The target is the flagellar protein FliT from Gammaproteobacteria.

Target sequence: MANAVEQLQHTHSSLIDAVKAGDWQQVGELDRLCRDQVRQAMEDPQRDDQQVAVVLEDLSETYREVVALCQAVQGKLAEELQDLQRGRQGAKVYQMFR

Starting nanobody: DVQLQESGGGLVQAGGSLRLSCAASGSISDLNSIGWWRQAPGKEREFVARIGFLGPTRLADSVKGRFTISIDSAENTLALQMNRLKPEDTAVYYCFATDSRPYWGQGTQVTVSS

Backbone model:
Amino acid sequence: MANAVEQLQHTHSSLIDAVKAGDWQQVGELDRLCRDQVRQAMEDPQRDDQQVAVVLEDLSETYREVVALCQAVQGKLAEELQDLQRGRQGAKVYQMFR
Amino acid sequence: DVQLQESGGGLVQAGGSLRLSCAASGSISDLNSIGWWRQAPGKEREFVARIGFLGPTRLADSVKGRFTISIDSAENTLALQMNRLKPEDTAVYYCFATDSRPYWGQGTQVTVSS
């Protein structure tokens, strides 16, 4: 199977596809998978730290775009997406990116 | 398989300007994102700027107000306009793009003398 960083890159590409398709239920599911795969990549003792840093920065920029899109739509969708990102576990993951 | 080739690097005095270009072998519109990273000697690569899949640009805080990123659709090239350059901007600048895979250019050296 692909290593944790490669899995994350595939999930990241799928997340972008779901956003482009407006499939917000799939976006939520892929967000959860991304969070798990970030943890797996960070816990991998054979990780390439520079490769991980690049992949995480690229993923973080995607999340910035998604949040901005949701804020532009306004209202309940942005709130629901923020709840997916900002639940107690999500807030901890966000802190980990910083 | 996307190939990226940078150009426009060189030596410039502090306060000067330089414009980098990145030519892509496929249409830039087919990519999820495209942008610039840089690596100073003895340091890890650091993010500089990107254009995302929805179109908005983002620049690193250290270059905001000095650098501008843009796409020339007719030439199918990515550009980085670098103004008010500082010695700490000295690095190899890499074009970076993604679809489901990451792609890197070979890099172009930018040297800012004080």

Every structure and outcome here is a computer model's prediction about binding, not a measurement.

What happens with T98→V in the binder's CDR3? The mutant ranks lower than the start, which remains the working design. Threonine only grazes the target's D58, yet with valine the model cannot place the binder reliably. The side chains are similar in size, so the hydroxyl probably matters beside this acid.

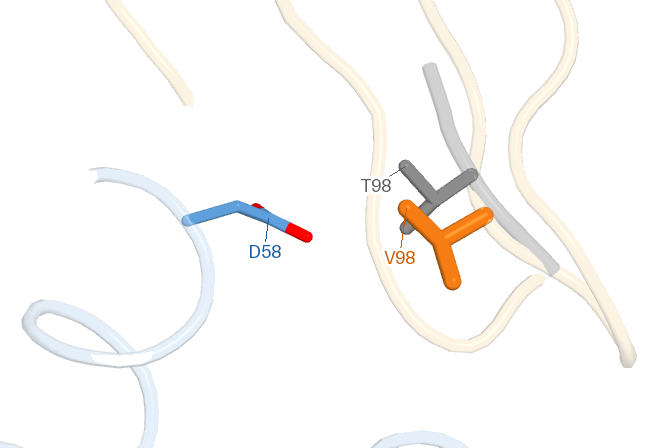
T98→V near the target's D58, with the old side chain gray, the new one orange and target residues blue. The close-ups each come from a single predicted structure, whose polar contacts are dashed; the text counts only contacts that most of the models share.

How about G55→F in CDR2 together with S100→V in CDR3? This pair scores far below the working design. G55 lightly touches the target's E65, and S100 its Q9 and S13, but the mutant has no dependable pose. A ring may not fit where glycine sits, though either substitution could be responsible.

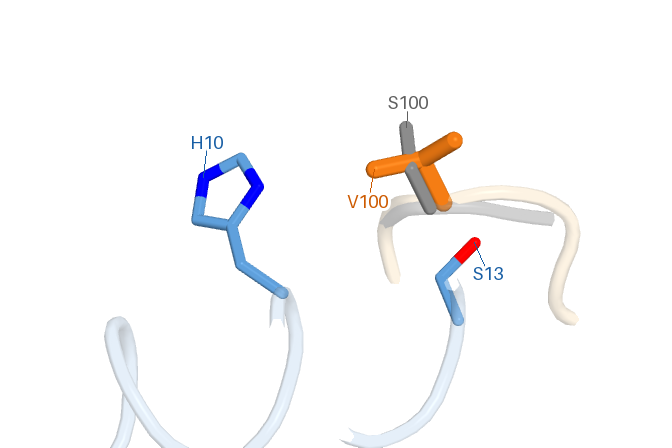
S100→V laid onto the earlier design's pose, with the target's H10 and S13.

What does S100→Y do alone? The ranking hardly moves, so serine stays. Tyrosine rests against the target's H10, while the binder's P102 loses its packing with target Q9. The gain and loss may cancel.

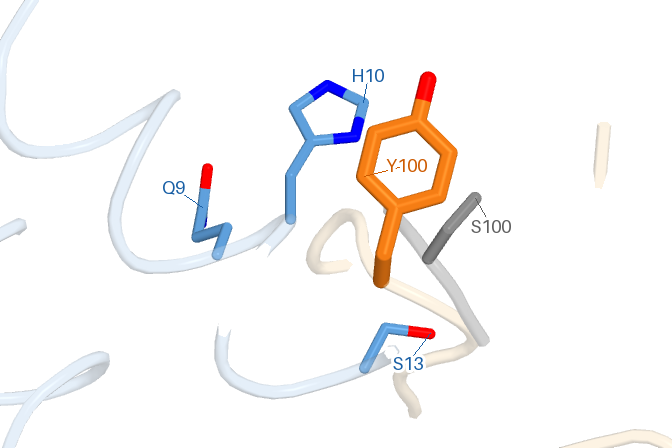
S100→Y with the target's Q9, H10 and S13.

Where does R58→T in CDR2, combined with D99→S in CDR3, land? It scores about level, and neither substitution is kept. Threonine trades arginine's salt bridge to the target's E61 for a hydrogen bond, and sheds both packing and charge repulsion at target R64. The backbone of S99 hydrogen-bonds to target S13, but these exchanges bring no net benefit.

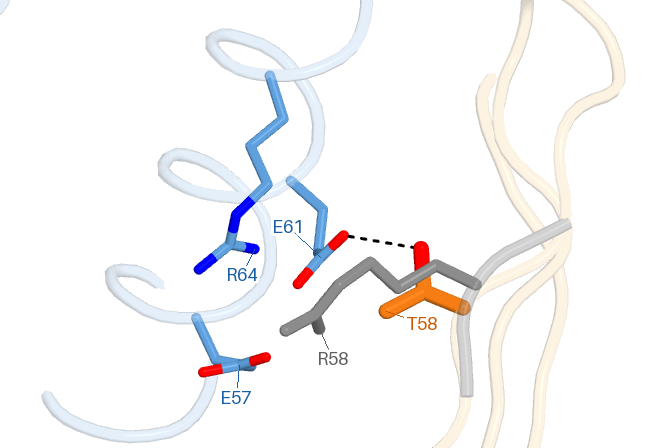
R58→T with the target's E57, E61 and R64.

What if P56→M in CDR2 accompanies D99→L? The mutant ranks higher and becomes the working design. Proline lies against the target's E65; methionine does too, and reaches target A68, while the binder's backbone at 55 and 56 now hydrogen-bonds to E65. Replacing proline frees a backbone NH, which plausibly suits that carboxylate. L99 merely brushes target S13, as aspartate does, but the credit cannot be divided between the substitutions.

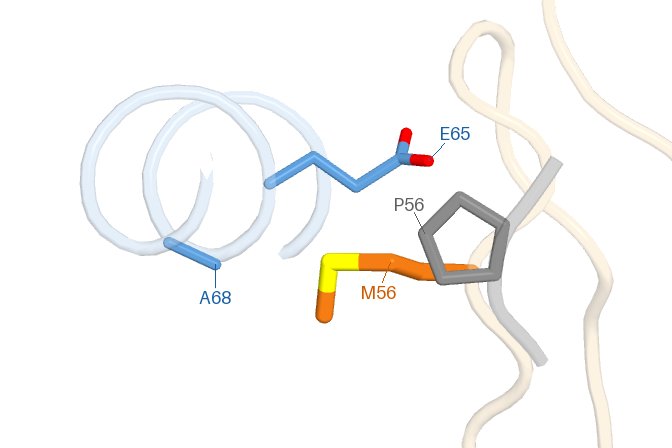
P56→M with the target's E65 and A68.

How do R50→F in CDR2 and L99→P fare? Together they rank lower and are dropped. Phenylalanine keeps arginine's packing against the target's E61 but cannot make its salt bridge to target D58. Position 99 still only skims target S13. The missing charge pair is a likely cause, although proline could also constrain CDR3.

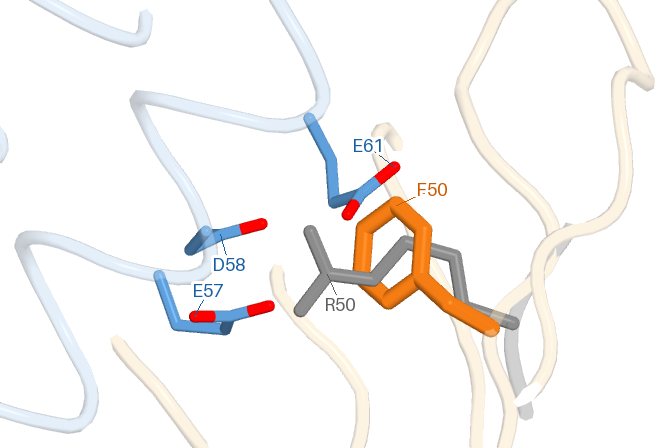
R50→F with the target's E57, D58 and E61.

And tyrosines in CDR2, R50→Y with F53→Y? This mutant falls far below the working design. Y50 lies against the target's D58 and E61 with no salt bridge. Y53 keeps the ring's contacts with target I16, K20 and E65 but loses V19. Removing the charge, bringing a hydroxyl into a partly nonpolar patch, or both may account for the fall.

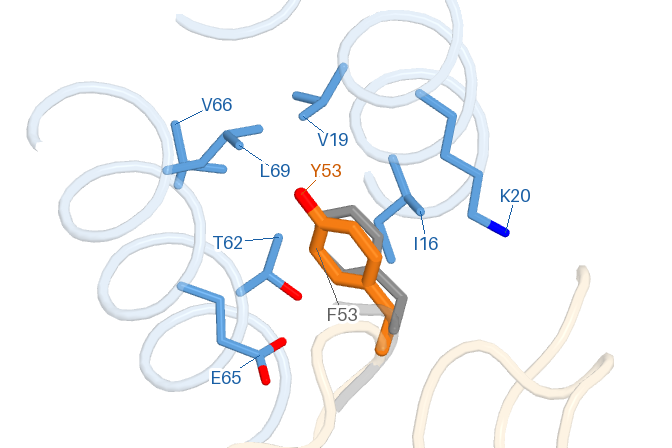
F53→Y with target residues including I16, V19, K20 and E65.

What comes of F53→D by itself? It ranks far lower. Aspartate forms a salt bridge with the target's K20 but gives up the contacts with target V19 and E65. The neighboring binder residue L54 also loses its hydrogen bond to E65 and its contact with target L69. A charge pair apparently cannot replace a ring spanning these helices.

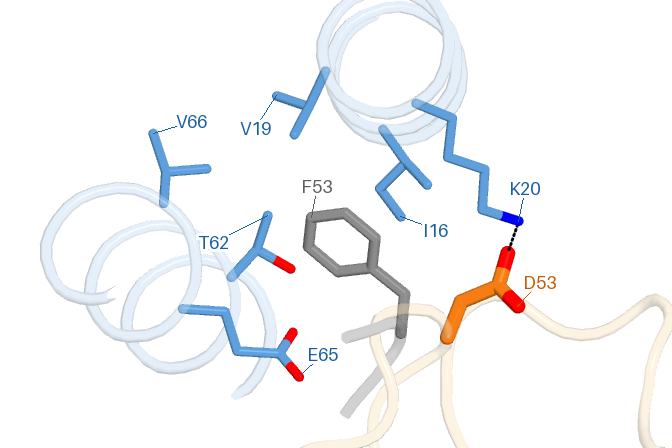
F53→D with target residues including I16, V19, K20 and E65.

How does CDR2 respond to G52→T? The result scores far below the working design. Glycine makes only glancing contact with the target's E65, and threonine leaves the model unsure where the binder sits. The loop may need glycine's small size or its unusual backbone freedom.

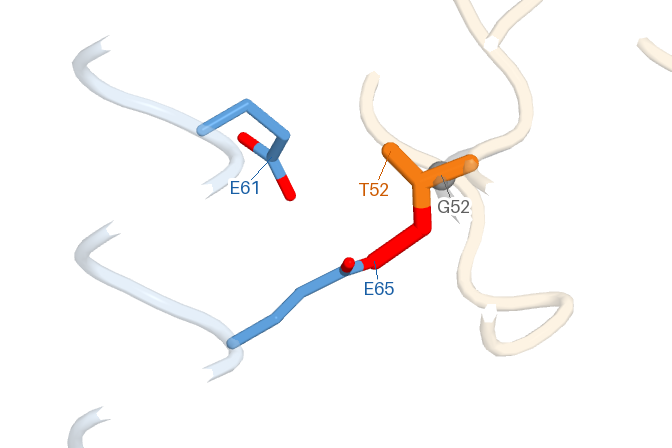
G52→T with the target's E61 and E65.

What follows from reversing a charge with R50→E? The mutant ranks far lower. Packing against the target's E61 survives, but the salt bridge to target D58 becomes a meeting of negative charges. Repulsion is the natural inference, and a preference for positive charge also fits the mutants carrying phenylalanine or tyrosine here.

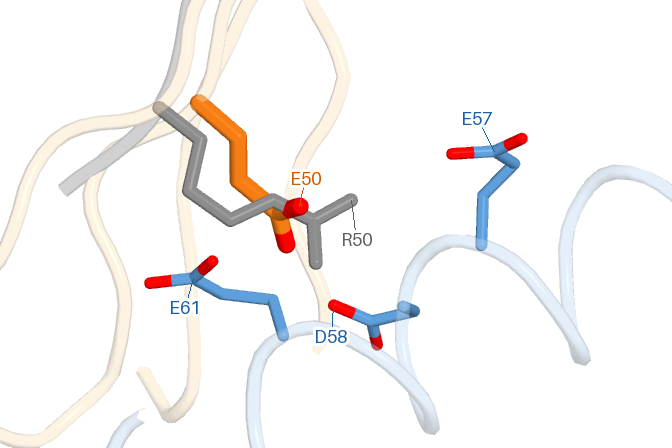
R50→E with the target's E57, D58 and E61.

What about adding a positive charge with G52→K? This too scores far below the working design. Lysine might in principle pair with the target's E65, which glycine just reaches, but no trustworthy pose emerges. Since threonine fares similarly, space or loop shape probably matters more here than charge.

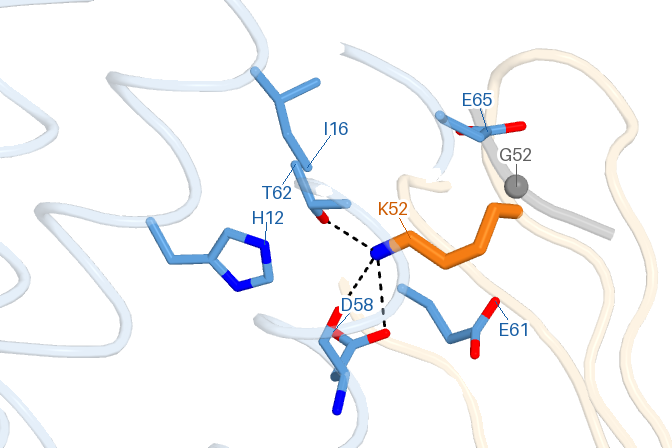
G52→K with target residues including D58, E61, T62 and E65.

Where does R58→S leave the binder? It ranks higher, and the working design takes on the serine. Arginine makes salt bridges with the target's E57 and E61 but also presses against the target's positive R64. Serine instead hydrogen-bonds to R64, and the binder's M56 now packs against that residue. Relief of repulsion may help, but threonine also removes the charge and, alongside D99→S, gives no gain. Serine's smaller size or the presence of M56 could make the difference.

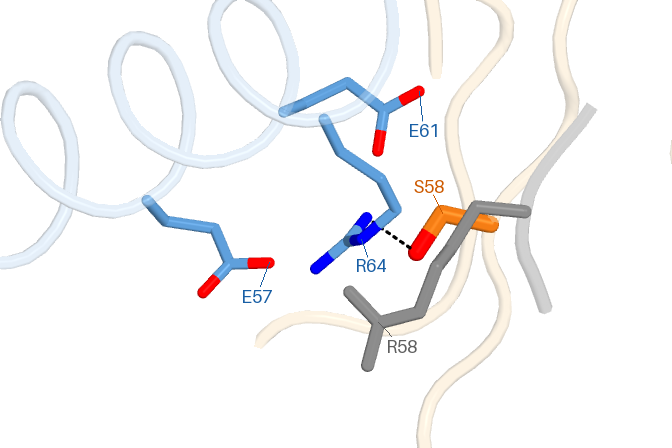
R58→S with the target's E57, E61 and R64.

What is the effect of D30→S in CDR1? The mutant ranks about the same and is not carried forward. Neither side chain makes lasting contact with the target, which probably explains the indifference.

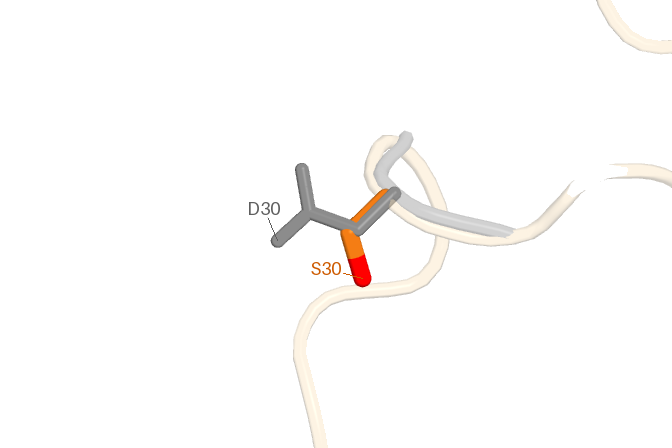
D30→S, with no target residue close enough to be drawn.

How does L54→I in CDR2 compare? It scores roughly even with the working design, so leucine remains. Isoleucine preserves the packing and backbone hydrogen bond with the target's E65 but loses touch with target L69. That nonpolar contact seems dispensable while the hold on E65 persists.

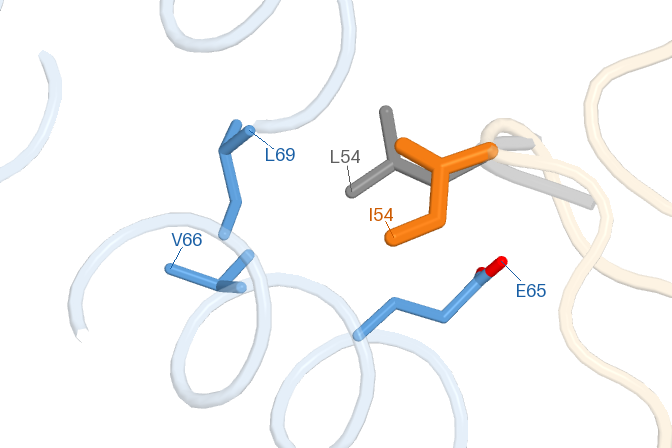
L54→I with the target's E65, V66 and L69.

What does P102→V in CDR3 bring? It scores above the working design and replaces it. Proline rests on the target's Q9, whereas valine meets target V54, which the binder's F96 stops touching. Hydrogen bonds also appear from binder N32 to target S13 and from the backbone of binder L99 to Q9. The nonpolar pairing and a resettled loop may both contribute.

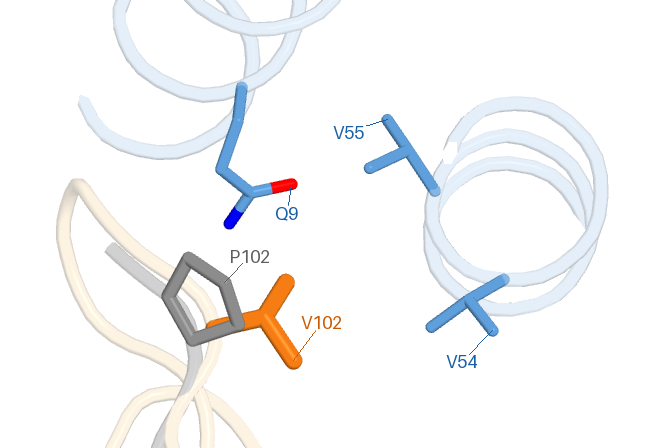
P102→V with the target's Q9, V54 and V55.

What happens with a different kind of ring, F53→P? The mutant ranks lower. Proline still touches the target's I16 and E65 but misses its V19, K20 and V66, and has no NH for the backbone hydrogen bond to E65. As with aspartate, the loss of phenylalanine's reach is a plausible cause.

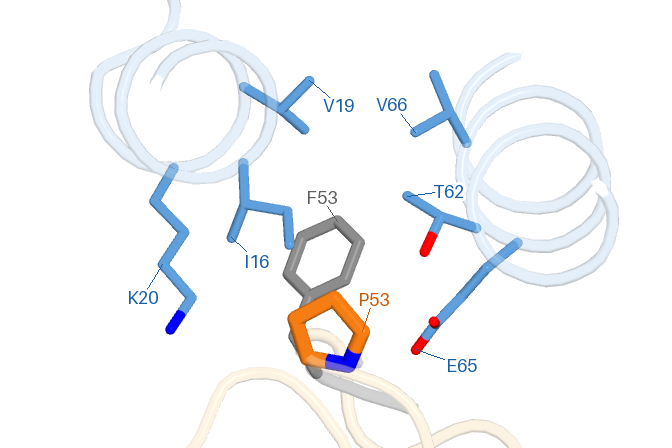
F53→P with target residues including I16, V19, K20, E65 and V66.

And N32→R in CDR1? It ranks far lower, so asparagine stays. Both residues hydrogen-bond to the target's S13 and lie against its I16. The binder's L99 loses its backbone bond to target Q9, while other packing is gained. These contacts do not explain so large a drop.

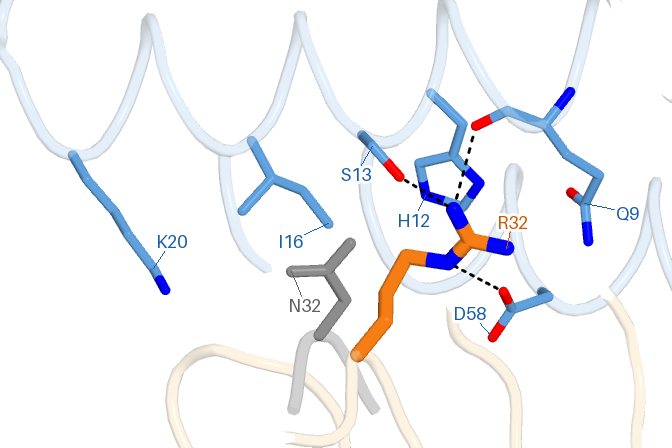
N32→R with target residues including Q9, S13 and I16.

The best design overall carries P56→M, R58→S, D99→L and P102→V. It ranks far higher than the start, and its interface is predicted with confidence.

Final sequence, with residues numbered sequentially along the chain as throughout: DVQLQESGGGLVQAGGSLRLSCAASGSISDLNSIGWWRQAPGKEREFVARIGFLGMTSLADSVKGRFTISIDSAENTLALQMNRLKPEDTAVYYCFATLSRVYWGQGTQVTVSS

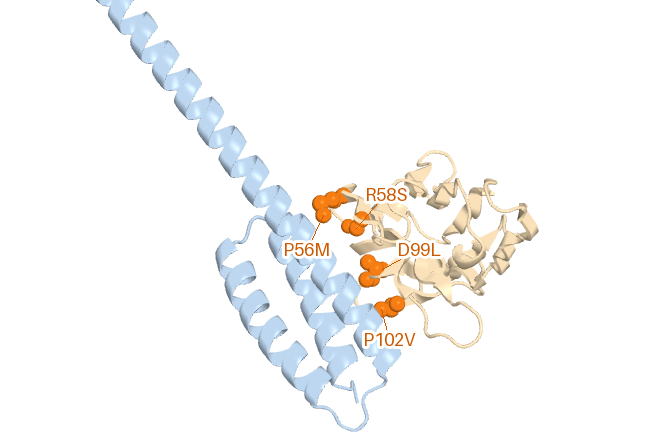
The final complex, with the target pale blue, the binder pale orange and side chains that differ from the start as orange spheres.

So what does FliT want from a binder? The predictions favor polar partners for its acidic helix. The target's D58 takes a salt bridge from binder R50 and hydrogen bonds from S33 and T98. Its E65 takes hydrogen bonds from the binder's backbone at 53 to 56, where the best design has methionine in place of proline. At binder position 58, a small polar serine is favored over arginine, and in the final model it bonds to target E61.

Around these polar contacts, the predictions favor nonpolar packing: phenylalanine at binder position 53 across the target's I16, V19, K20 and V66, leucine or isoleucine next to it, and valine at 102 joining framework W37 and W104 on target V54. They also favor keeping the binder's N32 beside target S13 and I16. They disfavor adding a side chain at binder G52, an acid at 50, a short replacement for F53, arginine at 32 and losing the hydroxyl at 98.